# A nanobody against a Mahella Smr/MutS family protein

The binder covers a patch of an Smr/MutS family protein from Mahella where a short stretch of strand runs between helical residues and loops bearing aromatic side chains. The target chain shown may be one domain of the full protein.

Target sequence: MPEIDLHPEFVDFEDAEYELRDFIRRCRNQRNVKKVRIIHGFGNGSMERLVRQVIEEEGYSAGDYHYDWDNWGATILHL

Starting nanobody (VHH, 125 residues): QVQLQESGGGLVQAGGSLRLSCAASGHTFSIKRMGWFRQAPGKEREFVGAIEWGDGEKSYADSVKDRFTISRDNAKNTVYLEMNNLKPEDTAVYYCAAIVTYVGDDGSTVEYLYWGQGTQVTVSS

Here is the predicted structure of the unmutated complex.
Amino acid sequence: MPEIDLHPEFVDFEDAEYELRDFIRRCRNQRNVKKVRIIHGFGNGSMERLVRQVIEEEGYSAGDYHYDWDNWGATILHL
Amino acid sequence: QVQLQESGGGLVQAGGSLRLSCAASGHTFSIKRMGWFRQAPGKEREFVGAIEWGDGEKSYADSVKDRFTISRDNAKNTVYLEMNNLKPEDTAVYYCAAIVTYVGDDGSTVEYLYWGQGTQVTVSS
Repeated sequence: MPEIDLHPEFVDFEDAEYELRDFIRRCRNQRNVKKVRIIHGFGNGSMERLVRQVIEEEGYSAGDYHYDWDNWGATILHL
Repeated sequence: QVQLQESGGGLVQAGGSLRLSCAASGHTFSIKRMGWFRQAPGKEREFVGAIEWGDGEKSYADSVKDRFTISRDNAKNTVYLEMNNLKPEDTAVYYCAAIVTYVGDDGSTVEYLYWGQGTQVTVSS
């Protein structure tokens, strides 16, 4: 399962948004990739909200993603 | 909306015990999981343990598995963390957390993560 780590210590949200969108699009184009892990951390929740916003802008719905059972600072997206 | 309130933190000698409580209020019938995390100064927040609300399945971090016990009281919407044989390494702010589900406008299930304010646990050597 591919993963991207966006958890914040001094992360520019515009850069994180670009990197996340690129990651989703690259993984979606790979036939054998069915799901991805997106690590956003805990913080004040801003990175998590950004992650959900990008996921939905890329055409997914709430039924396509959920918290990782083993790491609640991460979201699993089903492609 | 769900509100979480921790209690039971404090100062304890190494080898001692504490029991933390976390009471959930508000929209509590949609709770999916509740659990505990902790954060020591200069470290990332880490998973301690959790309980699935439906089937009662429990999970623990390896570092606490033999010493900590999570339990719940469904009637009070409360989760507990019994901490035994405490070590200085357990010193941290302990946060209660809940994953809550809602049905969105399109009929899909949406998950949200709620946090308590934290309670300090200090274990002296």

Numbering is sequential along each chain and follows no antibody scheme. All structures and changes in binding described here come from computation, not experiment.

In the starting model, the nanobody's CDR3 lies along target H66 and Y67 and reaches R52 and A62. Framework residues F37 and W115 rest on target F42, while side chains from the framework and all three CDRs gather around target W72. Each mutant is compared with the parent sequence, meaning the best design up to that point, and every substitution is in the binder.

## Around the target's tryptophans

The first mutant combines I99→F and D106→E in CDR3, and it ranks far worse. In the parent sequence, I99 sits against target Y67 and W72, while D106 only grazes target S61. The mutant has no reliable binding pose. A phenyl ring may fit poorly between the target's aromatics, but the two substitutions are not separated here.

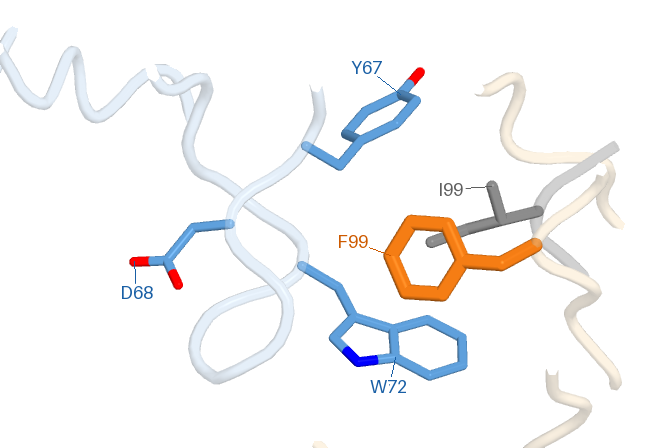
I99→F near target Y67, D68 and W72, with the old side chain in gray, the new one in orange and target residues in blue. Throughout, dashed lines are the polar contacts of just the one model drawn; the text follows the consensus of the predictions, so the two can differ.

R33→G, in CDR1, is predicted to be strongly beneficial. The arginine lies against target W69 and W72, whereas glycine hardly reaches either, and binder I99 gains a contact with W69. Removing the long, charged side chain probably lets the tryptophans settle more closely against the rest of the binder. This mutant becomes the parent sequence.

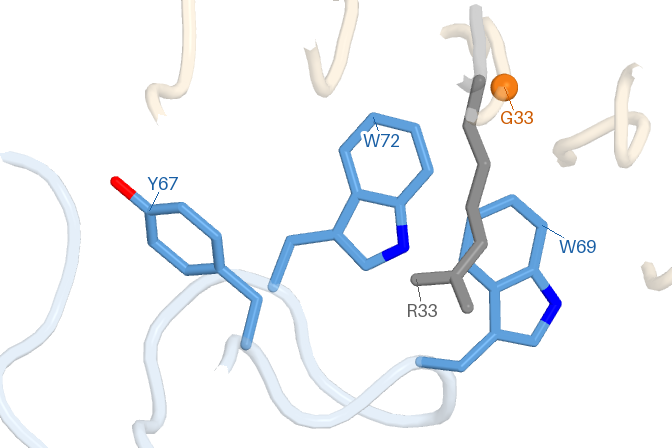
R33→G beside target Y67, W69 and W72.

With G35→D, also in CDR1, the modelled interface deteriorates sharply. G35 just brushes target W72, and with aspartate there the model cannot place the binder with confidence. A likely reason is that a carboxylate is both crowded and poorly solvated next to the indole ring.

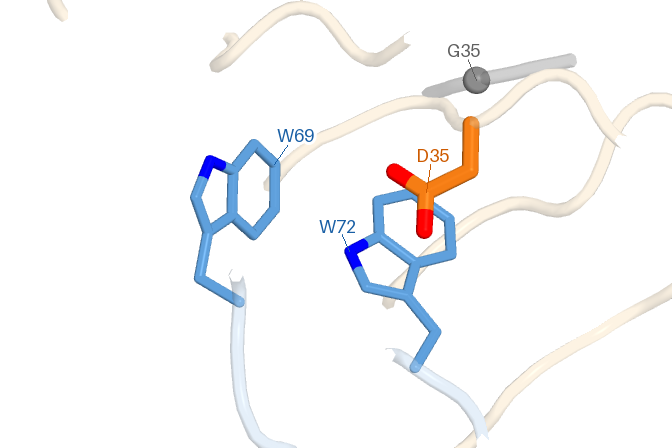
G35→D, overlaid on the parent's pose, with target W69 and W72.

Together, G35→V, I51→W in CDR2 and D106→S make the nanobody much less likely to bind, by the model. The original residues make only glancing contacts, with target W72, W69 and S61 respectively, yet the mutant loses its defined pose. Added bulk near the tryptophans is a plausible cause, though no one substitution can be blamed.

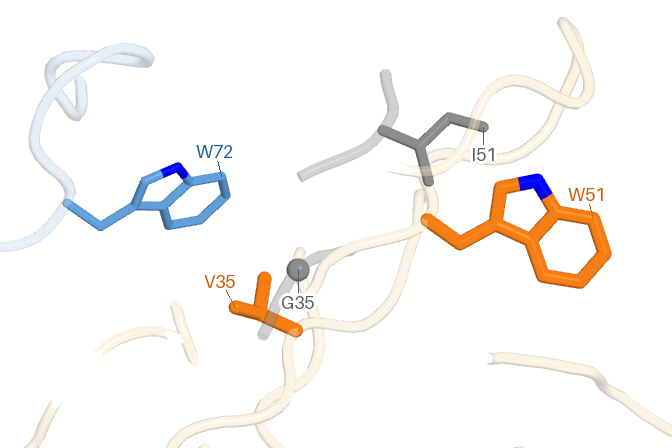
G35→V and I51→W, shown with target W72.

## CDR3 along the strand and helices

A mutant carrying E52→W in CDR2, with S108→D and E111→V in CDR3, ranks far worse. In the parent sequence, binder E52 leans on target W69, and S108 skims target A62 and G63. E111 lies against target H66 and Y67, hydrogen bonding to target R52 through its backbone and to the backbone of Y67 through its side chain. Valine cannot supply that side-chain bond, which may be part of why no dependable pose emerges.

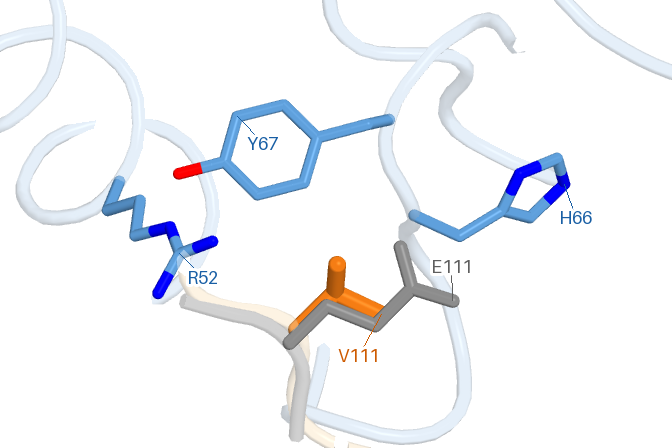
E111→V, overlaid on the parent's pose, with target R52, H66 and Y67.

Pairing A50→M in CDR2 with E111→Y is expected to reduce affinity greatly. The small A50 side chain fits against target W72, where methionine would need more room, and tyrosine replaces the glutamate that bonds to the target strand. The binder's placement becomes uncertain, and either substitution could be responsible.

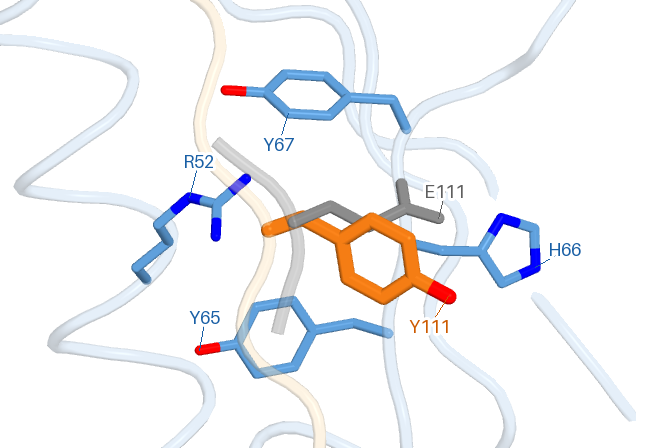
E111→Y beside target R52, Y65, H66 and Y67.

The CDR3 combination S108→E, V110→L and Y112→E is predicted to be neutral. E108 reaches farther than serine and hydrogen bonds to target S61 and the backbone of G63. L110 rests on target A62, as valine does, and E112 turns a faint contact with target R52 and Y67 into a salt bridge with R52. The new polar contacts bring no net gain, perhaps because exposed charges already interact well with water. The parent sequence is unchanged.

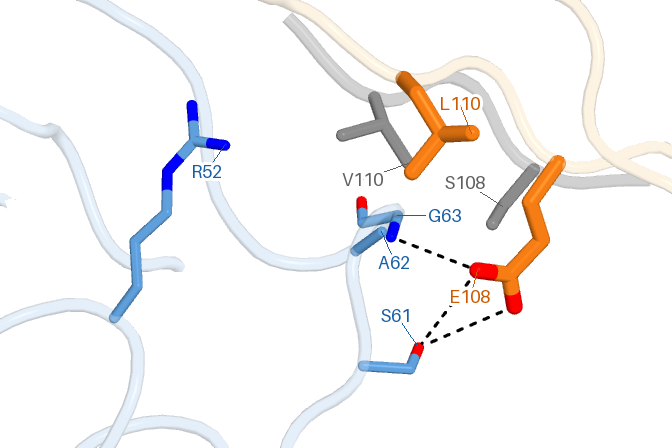
S108→E and V110→L with target R52, S61, A62 and G63.

On its own, E111→Y is predicted to be strongly deleterious. The glutamate's packing and hydrogen bonds along the target strand give way to a complex with no settled pose. This substitution is therefore enough for a loss like the one seen when it accompanies A50→M, and the cost of the methionine remains unknown.

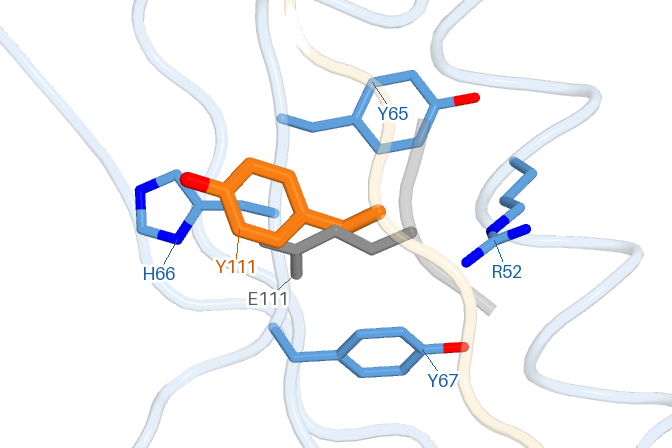
The single substitution E111→Y with target R52, Y65, H66 and Y67.

When E52→Q accompanies E111→F, the mutant ranks far worse. Glutamine keeps roughly the shape of the glutamate lying on target W69, but phenylalanine has no polar group to offer the backbone of target Y67. No convincing pose is found. Given the tyrosine result, position 111 is the likelier cause, although this pair does not isolate it.

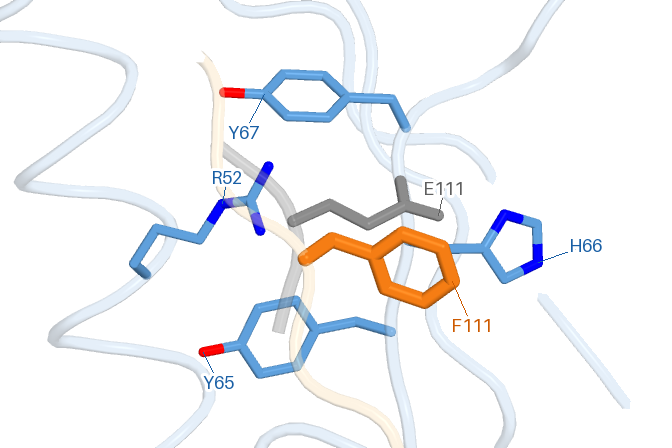
E111→F near target R52, Y65, H66 and Y67.

## The aromatic patch from F42 to W72

G33→I is expected to reduce affinity. Isoleucine presses against target W69 and W72, which glycine scarcely touches. The added hydrophobic contact does not pay off, suggesting that the tryptophans are better served by free space at this position than by a side chain.

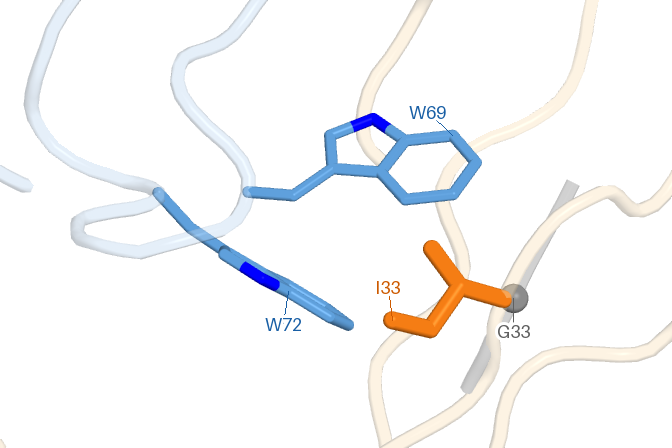
G33→I next to target W69 and W72.

The modelled interface deteriorates badly with L113→Y in CDR3. Leucine nestles among target F42, Y67 and W72, and its backbone hydrogen bonds to Y67. With tyrosine, the pose is no longer well defined. A longer, rigid ring with a hydroxyl probably suits this nonpolar cluster less well.

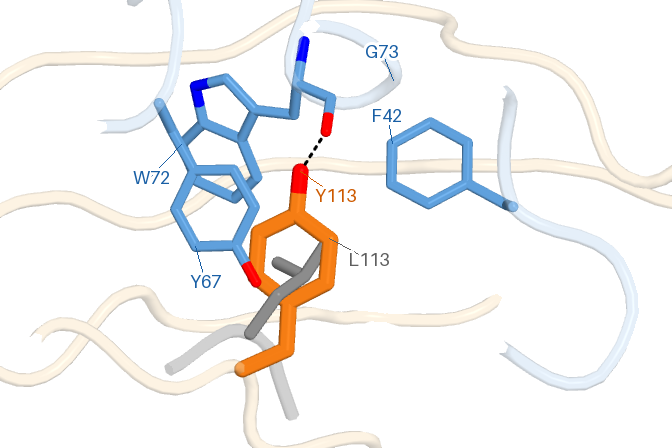
L113→Y among target F42, Y67, W72 and G73.

G33→L, G35→S and Y112→R together give a mutant that is far less likely to bind, by the model. All three original residues touch the target lightly: G33 at W69 and W72, G35 at W72, and Y112 at R52 and Y67. The mutant lacks a credible pose. It may suffer from crowding at the tryptophans, repulsion between the new arginine and target R52, or both.

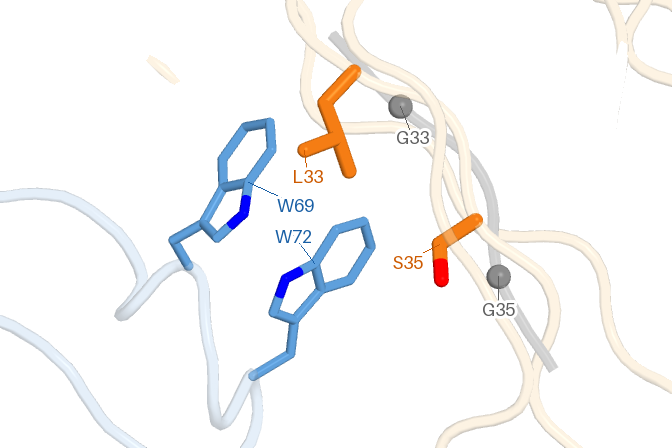
G33→L and G35→S with target W69 and W72.

I99→L ranks far worse. In the parent sequence, I99 contacts target Y67, W69 and W72, but with leucine the model finds no trustworthy arrangement. The two side chains match in size and are both hydrophobic, so shape seems to matter, with isoleucine branching closer to the backbone.

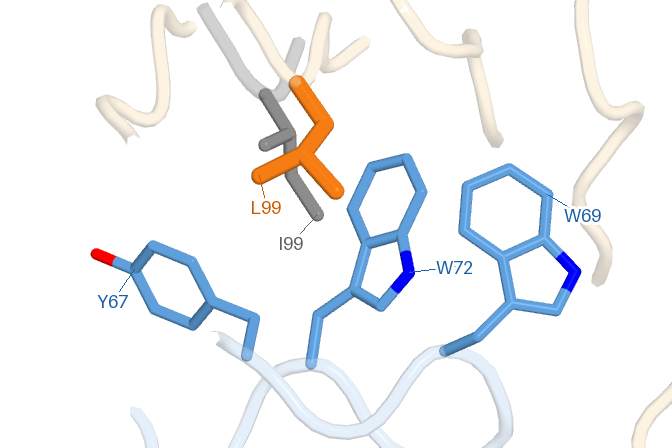
I99→L facing target Y67, W69 and W72.

## The S61–G63 edge and neighboring contacts

G104→L with S108→E, both in CDR3, is expected to enhance affinity. G104 has no consistent target contact, and leucine adds a light touch on target A62. E108 again replaces serine's marginal contact with hydrogen bonds to target S61 and the backbone of G63. Those bonds may secure the edge of the interface, and leucine may restrict the loop's flexibility, but neither substitution is tested alone. Both pass into the new parent sequence.

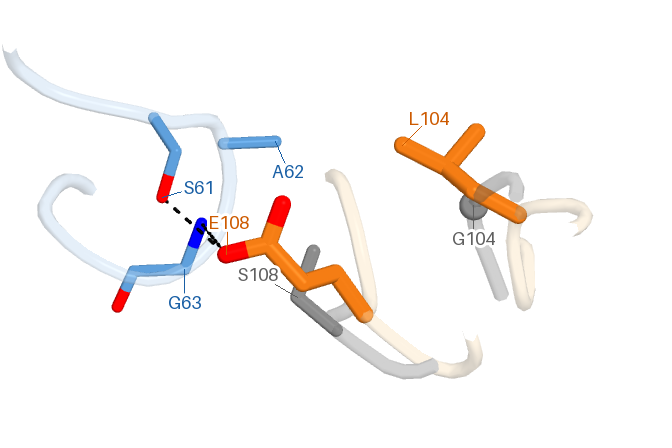
S108→E and G104→L near target S61, A62 and G63.

The reversion G33→R is predicted to be strongly deleterious. Arginine returns to target W69 and W72, and binder I99 loses its contact with W69. This mirrors the earlier R33→G result and supports the idea that arginine obstructs a better fit.

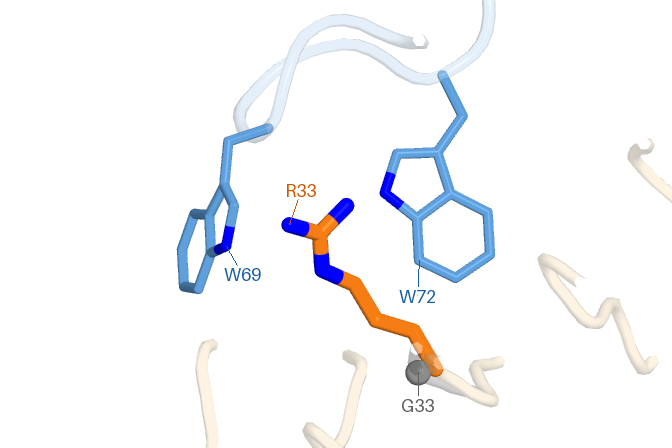
G33→R beside target W69 and W72.

A mutant with G33→W and the CDR3 substitutions T109→L and V110→L ranks far worse. L109 only skirts target A62 and G63, as threonine does, and L110 keeps the contact with A62. W33 lies against target W69 and W72, while binder E52 and I99 both lose their packing on W69. That pattern points to bulk at position 33, without excluding a cost from the leucines.

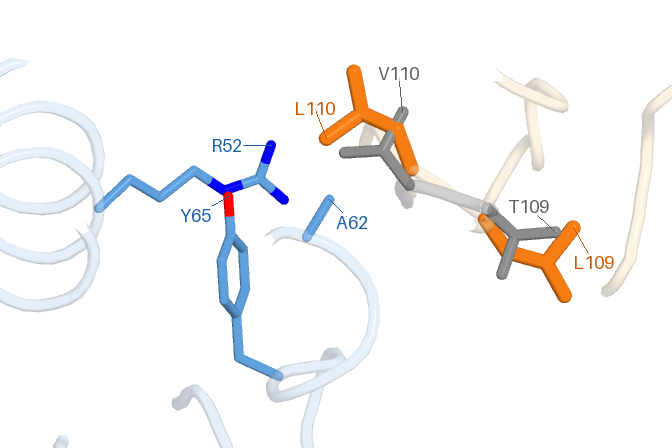
V110→L and T109→L with target R52, A62 and Y65.

## Along the strand from R52 to the tryptophans

With E111→W, the nanobody is less likely to bind, by the model. Tryptophan preserves the backbone hydrogen bond to target R52 and the packing on H66 and Y67, but loses the bond to the backbone of Y67. That missing bond is a reasonable explanation. The contacts do not show why tryptophan retains a pose when tyrosine, in an earlier parent sequence, does not.

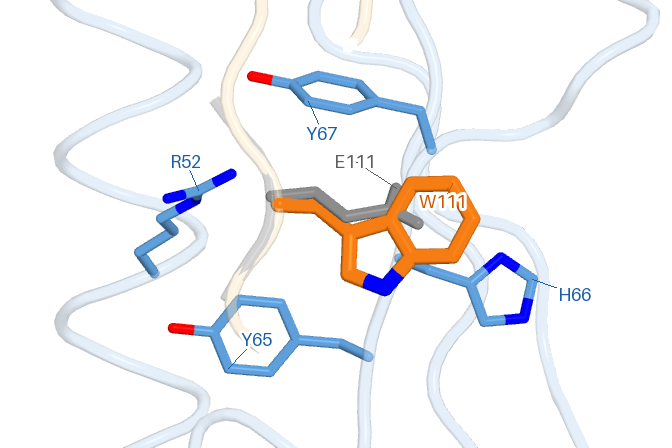
E111→W against target R52, Y65, H66 and Y67.

The modelled interface improves with E52→D, V110→L and Y112→E. The shorter D52 still contacts target W69, and L110 still rests on target A62. Y112, which in this parent sequence lies against target R52, becomes a glutamate that forms a salt bridge with it. Charge pairing may help, but V110→L and Y112→E also appear in the neutral mutant, so the gain could depend on D52 or on the changed parent. All three substitutions are carried forward.

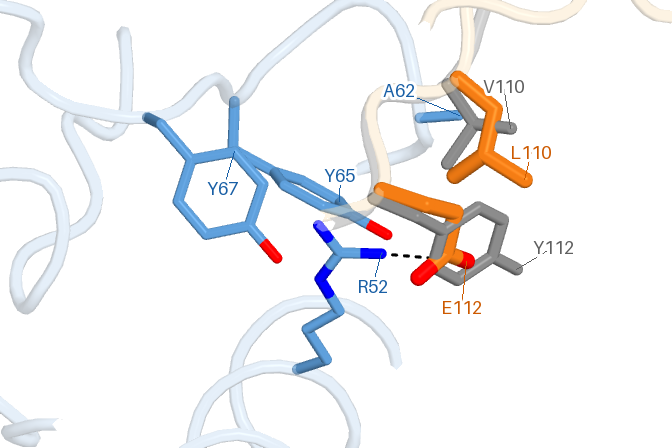
V110→L and Y112→E with target R52, A62, Y65 and Y67.

A98→G with L113→F, both in CDR3, is predicted to be highly deleterious. Position 98 remains in slight contact with target W72. F113 keeps leucine's contacts with target F42, Y67 and W72, including the backbone hydrogen bond. The contacts thus leave the loss unexplained; an awkward ring fit or a looser loop are possibilities.

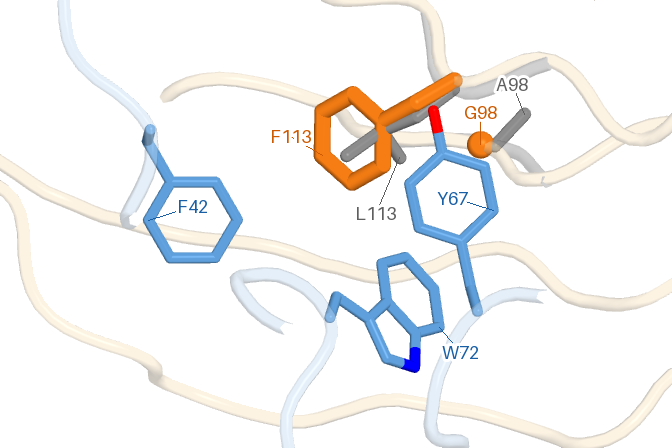
L113→F and A98→G near target F42, Y67 and W72.

## What this surface wants from a binder

The best design carries R33→G, E52→D, G104→L, S108→E, V110→L and Y112→E. It ranks far better than the starting nanobody, and its interface is modelled with confidence.

Final sequence: QVQLQESGGGLVQAGGSLRLSCAASGHTFSIKGMGWFRQAPGKEREFVGAIDWGDGEKSYADSVKDRFTISRDNAKNTVYLEMNNLKPEDTAVYYCAAIVTYVLDDGETLEELYWGQGTQVTVSS

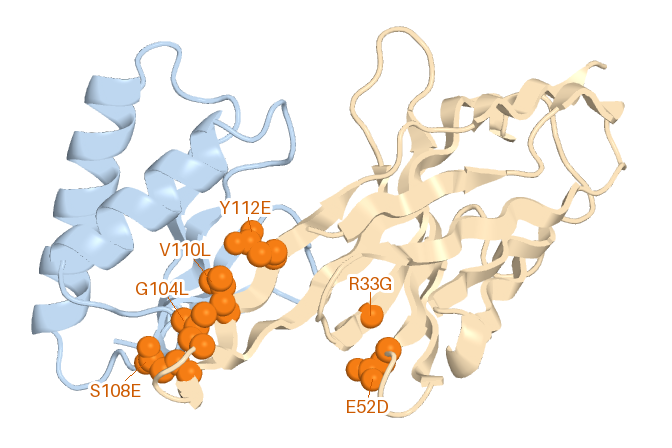
The whole final complex, with the target in pale blue, the binder in pale orange and side chains that differ from the start as orange spheres.

The predictions favor a closely fitted hydrophobic surface over target F42, Y67, W69 and W72. Binder I99 and L113 are central, with even leucine at 99 or tyrosine at 113 scoring as a large loss. F37, A50, A97 and W115 complete the packing. Glycine is preferred at binder positions 33 and 35, apparently to leave the tryptophans room.

Along the target strand, the model favors glutamate at binder position 111, whose side chain bonds to the backbone of Y67. At the rim, the best design has E108 facing target S61 and G63, L110 on A62, E112 paired with R52, and D52 against W69, though their individual contributions are unresolved.

The predictions argue against bulk at binder position 33, aspartate at 35, reshaping the side chain at 99, and aromatic replacements at 111 or 113.